The site on this target, a DUF2958 domain-containing protein from Hyphomicrobiales, mixes greasy side chains with charged ones and exposed backbone. A binder must cover the nonpolar surface while giving any polar group it buries a partner in place of water.

Target sequence, possibly a single domain: MTDLIPDDLKNILLENGRQAAAGVAIDPEPLVKLFAPWTNITWFISELSPRDPQVAFGVADFNGEIELGNFDLREIARLEGPGGLRVERDLYFKPKGTVSEYWNPTAPPKP

The starting minibinder has 67 residues, with two helices joined by a long loop: QARFPDDPETRELVREIKAASRALFPGSGKGERFPRAQADRRRTDAPLARFQELLLALGEHQERLRQ

Structure prediction before any mutation:
Amino acid sequence: MTDLIPDDLKNILLENGRQAAAGVAIDPEPLVKLFAPWTNITWFISELSPRDPQVAFGVADFNGEIELGNFDLREIARLEGPGGLRVERDLYFKPKGTVSEYWNPTAPPKP
Amino acid sequence: QARFPDDPETRELVREIKAASRALFPGSGKGERFPRAQADRRRTDAPLARFQELLLALGEHQERLRQ
Repeated sequence: MTDLIPDDLKNILLENGRQAAAGVAIDPEPLVKLFAPWTNITWFISELSPRDPQVAFGVADFNGEIELGNFDLREIARLEGPGGLRVERDLYFKPKGTVSEYWNPTAPPKP
Repeated sequence: QARFPDDPETRELVREIKAASRALFPGSGKGERFPRAQADRRRTDAPLARFQELLLALGEHQERLRQ
């Protein structure tokens, strides 16, 4: 378990992961935003794996190239930038929509 | 906010970063939520080093573009 996910959010993300693993169609908001401060790369996390809570699911933003997938937080925590910079959690992140809206921001949502 | 100067080096780095991310996180990019393959830490060392190298290169390149 890494320090990148606060404990109170961890339980919500795990419940999302349990629902997704059970085949429930969900589209939650990402509750955690991680970023590499030496780049413009960002990860938005909406679920944690019930089998391995250090594995997250969400959206990676690689300089505007969007990828939906899983990310092992143990490996993300090992990344290092110039001068010892590390991946950080955006402490004031407020999601602006669901994970599908982050993945395809130009698609019109259906009510 | 993304930077889109139609820069070929950025596009190539991002292409390589996405490939390296998929190697580091099997099943990522295919829409697979929680792949059954377990990570072996020794098997992730080379993919992690590659992903790390590419992120450093992107960061250096983006800093040069800001100047």

All structures and binding effects here come from computation, not measurement. Each step applies mutations to the parent, the best design so far. Mutated residues always belong to the binder, and the partners they touch belong to the target.

## Step 1

Does Q1T+F25A+L56I push predicted affinity up or down? Q1 grazes target N40, loop residue F25 lies against F71, D72 and E75, and L56 in helix 2 meets G81 and P82.

Prediction: Down, so the parent stays. T1 has no steady partner, A25 touches only target N70, and I56 keeps just G81. Removing the ring probably uncovers useful surface, though the three mutations cannot be separated.

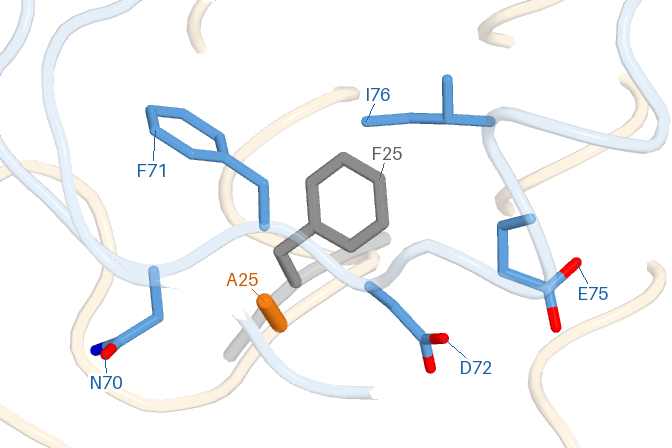
F25A near target N70, F71, D72 and E75, with the old side chain gray, the new one orange and target residues blue. Each close-up shows one of several predicted models, with close polar atoms joined by dashes; the description keeps to bonds found in a majority of the models.

## Step 2

Assume S21H+K30R+R36E is introduced. Is binding predicted to drop? S21 in helix 1 touches target F62. In the loop, K30 has no steady partner and R36 brushes target R51.

Prediction: No, it stays level, and the parent is kept. H21 hydrogen-bonds to target W43 and meets F62 and F71, while R30 and E36 remain peripheral. Binder I17 loses target I41, which may offset any gain.

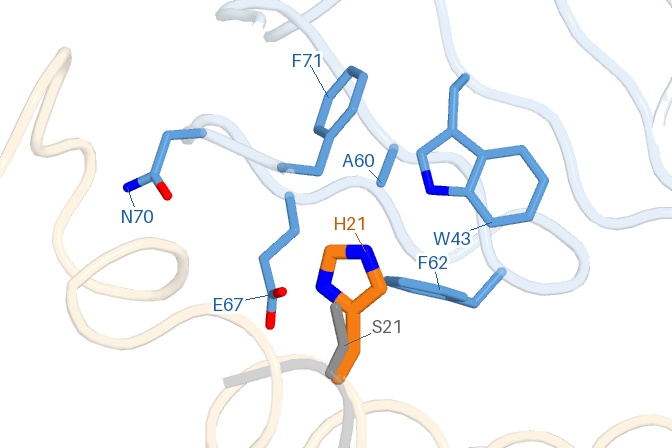
S21H with target W43, F62 and F71.

## Step 3

How would predicted binding shift with Q1R+F25R+E32L+L58W? Q1 grazes target N40, and F25 covers F71, D72 and E75. The backbone of loop residue E32 bonds to N70, and L58 in helix 2 rests on I41.

Prediction: It would likely weaken, so the parent stays. R1 bonds to target T42 but approaches the like charge of K33. L32 keeps the backbone bond, and W58 reaches T39, N40 and N63. R25 lies on N70 and F71 without pairing with either nearby acid, so it may be a poor trade for the ring.

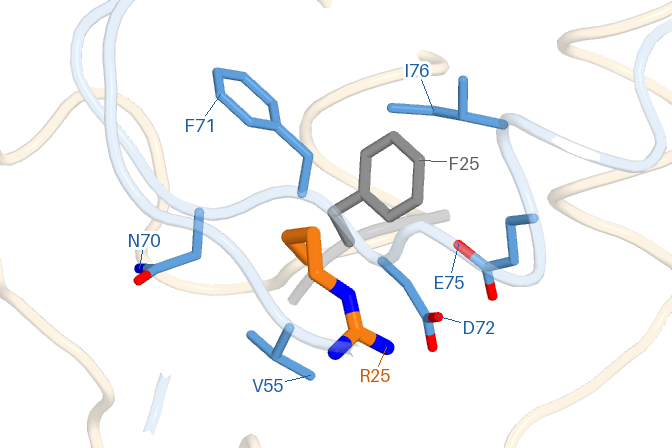
F25R with target N70, F71, D72 and E75.

## Step 4

Is L24K+F25W+F51M predicted to strengthen the binder's hold? L24 in helix 1 touches target E75, beside the patch under F25. F51 in helix 2 sits against target W43, F62 and L79.

Prediction: No, binding gets much weaker, and the set is dropped. K24 forms salt bridges with target D72 and E75, but W25 moves to V55 and N70, and M51 only skims L79. Exposed salt bridges probably cannot repay the disruption of two aromatic contacts.

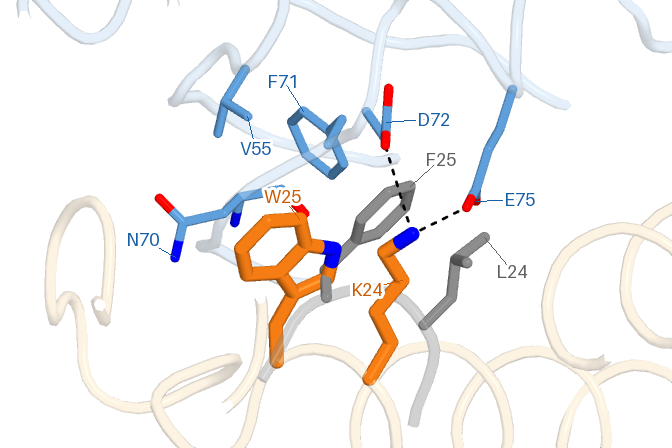
F25W and L24K near target V55, N70, D72 and E75, with the old binder laid onto the new pose.

## Step 5

Rank R36E+P47A+Q62L against the parent: which is predicted to bind more strongly? R36 brushes target R51. In helix 2, P47 has no steady partner and Q62 hydrogen-bonds to target N40 and N63.

Prediction: The variant appears stronger and becomes the parent. L62 lies against target T39 and N40, while E36 and A47 add no contacts. The backbones of binder P5 and G31 gain bonds to N63 and L68. Leucine may suit this edge better than an amide, and alanine may steady the helix, but neither is tested alone.

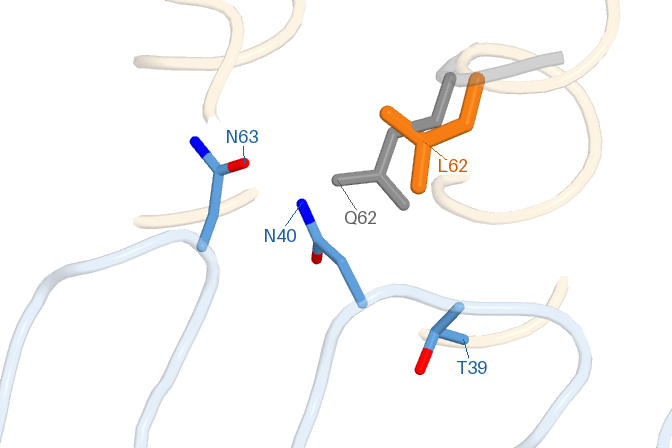
Q62L with target T39, N40 and N63.

## Step 6

Up, down or flat: predicted binding after P26G+L48H+Q52T? The backbone of loop residue P26 bonds to target N70. In helix 2, L48 touches E75 and R78, and Q52 lies on E80 and bonds to its backbone.

Prediction: Flat, and the parent stays. G26 loses contact and T52 only skims target L79 and E80. H48 bonds to the E75 backbone and adds L79. Either the gains balance the losses or these bonds contribute little.

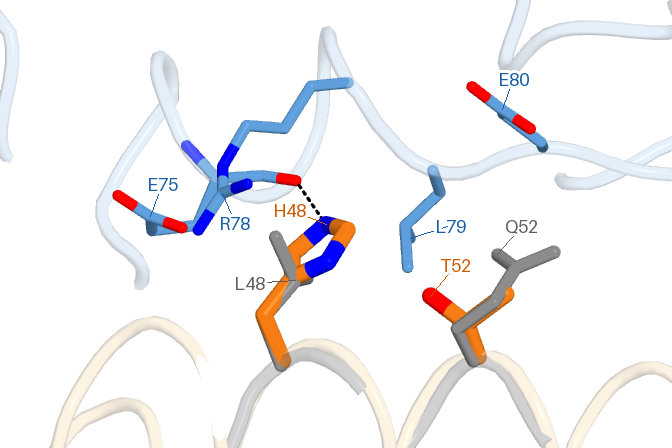
L48H and Q52T with target E75, R78, L79 and E80.

## Step 7

Would you expect V14I+D40E+L62R to raise or lower affinity? V14 in helix 1 fits against target F62, N63 and E65. Loop residue D40 has no steady partner, and L62 covers T39 and N40.

Prediction: Sharply lower, so the parent stays. I14 keeps the same partners, E40 has none, and R62 trades nonpolar contact for a bond to the T39 backbone. Binder F4 and P5 lose contacts with target G64 and N63, perhaps because the larger isoleucine nudges the N-terminal segment aside.

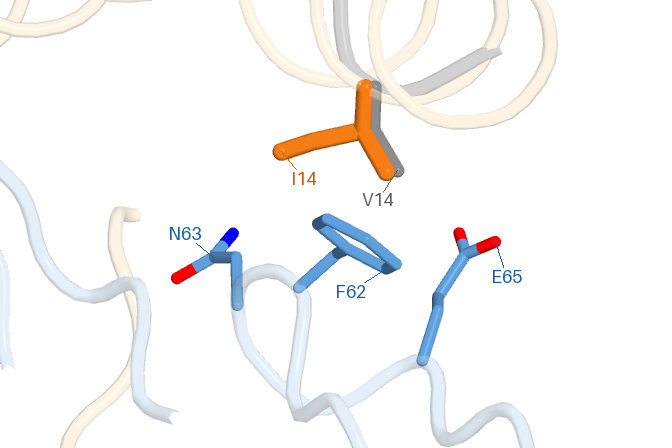
V14I with target F62, N63 and E65.

## Step 8

Suppose the binder carries R3L+Q52T+L58F. Is binding predicted to fall? R3, near the N-terminus, grazes target N40 and N63. Q52 bonds to the E80 backbone, and L58 rests on I41.

Prediction: No, it holds level, and the parent remains. L3 stays marginal and T52 gives up the bond. F58 spreads across target T39, N40, I41 and N63, so the ring seems to fit, without a net gain in this combination.

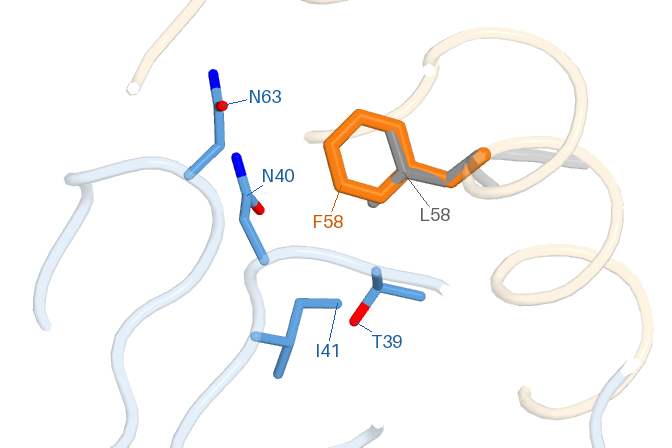
L58F with target T39, N40, I41 and N63.

## Step 9

What would R3L+K30R+A46E do to predicted binding? R3 skims target N40 and N63, K30 brushes L68, and A46 in helix 2 has no steady partner.

Prediction: It would probably not shift, and the parent stays. The L3 backbone bonds to target N40, while R30 and E46 add nothing. These side chains probably face mostly water, where their identity matters little.

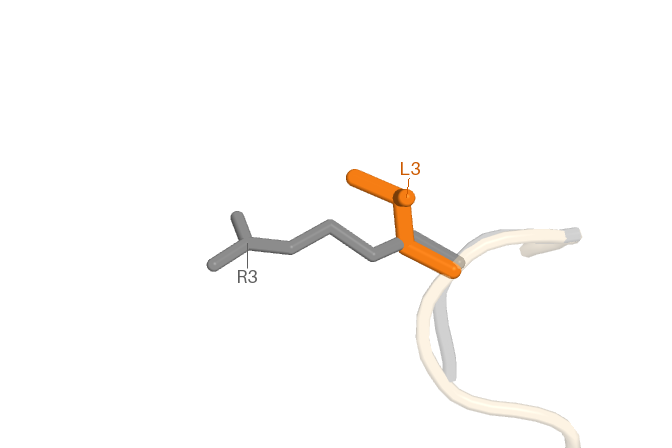
R3L, with no target residue close enough to be drawn.

## Step 10

Does V14I+S28N+Q52L tighten the modelled hold on the target? V14 meets target F62, N63 and E65. Loop residue S28 bonds to the N70 backbone, and Q52 to that of E80.

Prediction: No, binding is far weaker, and the parent is kept. I14 retains its partners, N28 keeps the bond and adds target E67 and G69, and L52 moves to L79. Binder P5 again loses N63, and I17 loses I41. Crowding at position 14 is a plausible cause shared with step 7.

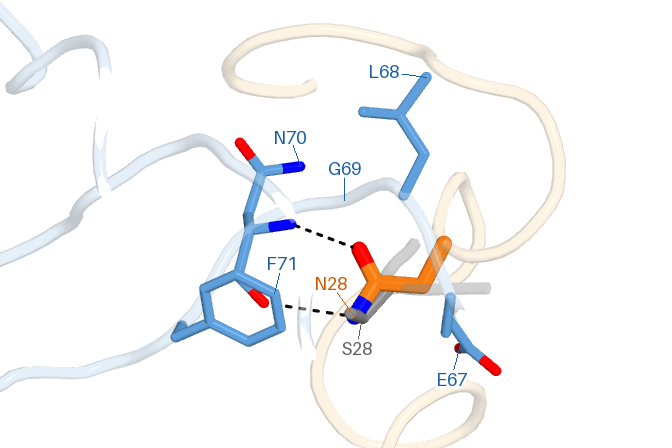
S28N with target E67, G69 and N70.

## Step 11

Which is predicted to bind more strongly, V14I+I17Y+L48M or the parent? In helix 1, V14 touches target F62, N63 and E65, and I17 touches I41 and F62. Binder L48 lies on E75 and R78.

Prediction: The parent, by a wide margin, so it stays. I14 keeps only target E65, Y17 holds both partners, and M48 loses R78. All three sets containing V14I fare much worse and lose the P5 bond to N63. That suggests little spare room, although V14I never appears alone.

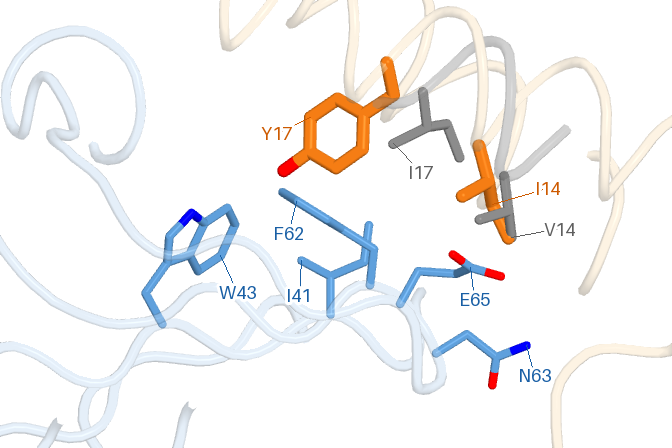
V14I and I17Y with target I41, F62, N63 and E65.

## Step 12

Up, down or flat: computed binding after P5F+G29P+E32Q+L58E? P5, G29 and E32 bond through their backbones to target N63, L68 and N70, respectively. L58 rests on I41.

Prediction: Flat, so the parent remains. F5 and Q32 keep their bonds, which need no particular side chain. P29, lacking an amide hydrogen, loses target L68, but the backbone of binder S28 bonds there instead. E58 touches T39 and bonds to the N40 backbone, suggesting that this position tolerates polarity.

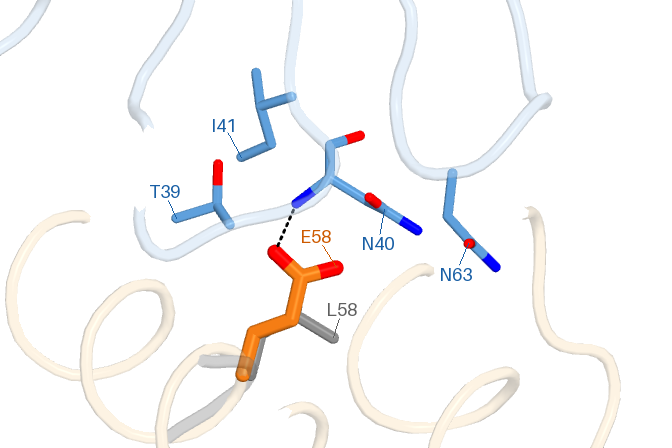
L58E with target T39, N40, I41 and N63.

## Step 13

In your view, does E36R+Q52T+E63A move predicted affinity up or down? E36 brushes target R51, Q52 bonds to the E80 backbone, and E63 in helix 2 has no steady partner.

Prediction: Neither direction, it seems, and the parent stays. R36 is still marginal, T52 loses the bond, and A63 touches nothing steadily. With Q52T now in three level sets, that bond looks dispensable. Restoring R36 also suggests that its charge matters little in step 5.

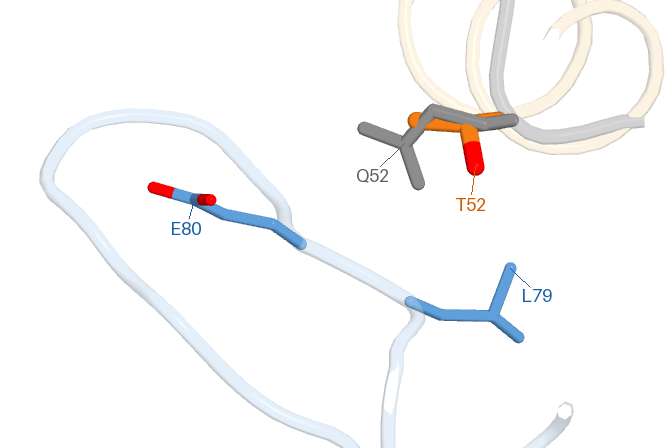
Q52T with target L79 and E80.

## Step 14

Assume R22A+F25L+S28D+G59M is made. Is a drop in binding predicted? R22 in helix 1 forms a salt bridge with target E67, and F25 covers F71, D72, E75 and I76. S28 bonds to the N70 backbone, and G59 in helix 2 grazes W38 and T39.

Prediction: Yes, a large one, so the parent is kept. A22 and D28 lose contact, L25 slides toward target V55 and N70 while keeping F71, and M59 reaches W38 and P82. Leucine may not replace a flat ring, and removing a positive charge while adding a negative one probably suits this acidic surface poorly.

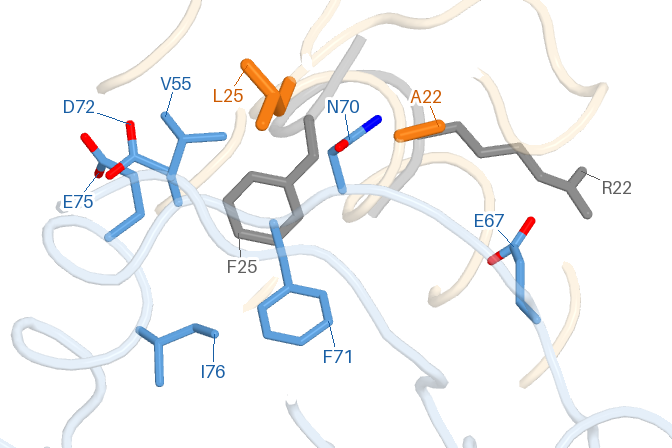
F25L and R22A with target V55, E67, N70 and F71.

## Step 15

How would modelled binding respond to F25H+E36D+L62H? F25 lies across target F71, D72, E75 and I76, E36 brushes R51, and L62 covers T39 and N40.

Prediction: It would likely weaken greatly, and the parent stays. H25 bonds to target E75 but loses I76, D36 forms a salt bridge with R51, and H62 only skims N63. Binder F4 and P5 lose their contacts at N63. The new polar pairings probably cannot make up for lost nonpolar cover.

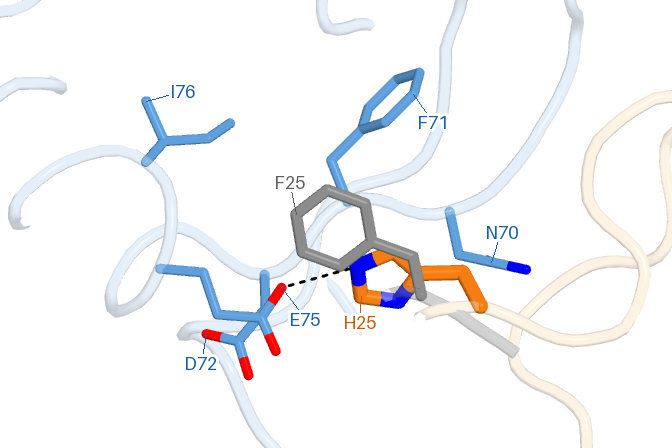
F25H with target N70, F71, D72, E75 and I76.

## Step 16

Is S28A+K30R+G31P+L58F expected to strengthen binding? S28 bonds to the target N70 backbone, K30 brushes L68, and G31 pairs with L68 backbone to backbone. L58 rests on I41.

Prediction: Yes, and the variant becomes the parent. A28 and P31 lose their bonds, but the backbones of binder R30 and G27 now pair with target L68 and N70. F58 covers T39, N40, I41 and N63. K30R and L58F each appear in level sets earlier, so a loop reshaped by alanine and stiffened by proline may be the difference, alone or with their help.

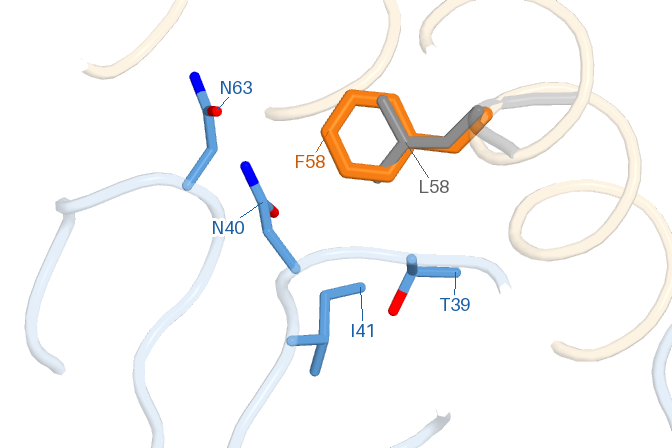
L58F with target T39, N40, I41 and N63.

## Step 17

Rank K18R+G29E+R30K+P31G against the parent for predicted binding. K18 in helix 1 touches target F62 and forms a salt bridge with E65. G29 and R30 pair with the L68 backbone, and P31 grazes F57 and L68.

Prediction: The parent binds more strongly and is kept. R18 forms salt bridges with both target E65 and E67, but E29 and K30 lose L68, and G31 stays marginal. A looser loop with fewer backbone bonds probably outweighs the extra charge pair.

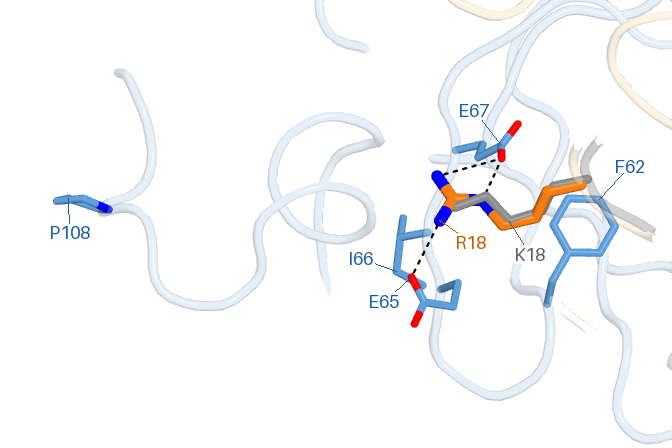
K18R with target F62, E65 and E67.

## What this target wants

The best design comes from step 16 and carries S28A+K30R+G31P+R36E+P47A+L58F+Q62L. It is predicted to bind far better than the start, with a confidently modelled interface.

Final sequence: QARFPDDPETRELVREIKAASRALFPGAGRPERFPEAQADRRRTDAALARFQELLLAFGEHLERLRQ

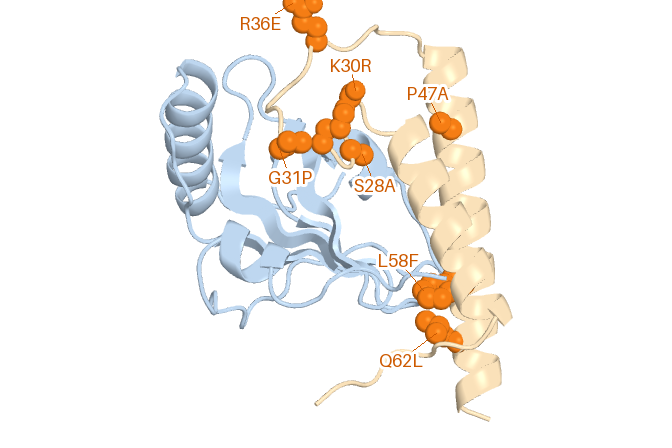
The whole final complex, with the target pale blue, the binder pale orange and side chains that differ from the start as orange spheres.

The predictions favor phenylalanine at binder position 25, over target F71, D72, E75 and I76; every set replacing it fares worse. They also favor keeping binder V14 small beside target N63 and E65, with I17 and F51 against the hydrophobic patch around target F62. Leucine at binder position 62 suits target T39 and N40, while neighboring position 58 accepts phenylalanine but is less selective.

The favored loop, with A28 and P31, offers its backbone to target L68 and N70. Binder R33 and F34, never varied, lie against target E47 and F57, and binder K18 and D45 pair with target E65 and R78. Binder positions 3, 36, 46 and 63 look permissive, and threonine serves at 52.

Although these lessons all come from combined mutations, the predictions argue against enlarging V14, replacing L62 with arginine or histidine, loosening the loop, or giving up aromatic contact for exposed salt bridges.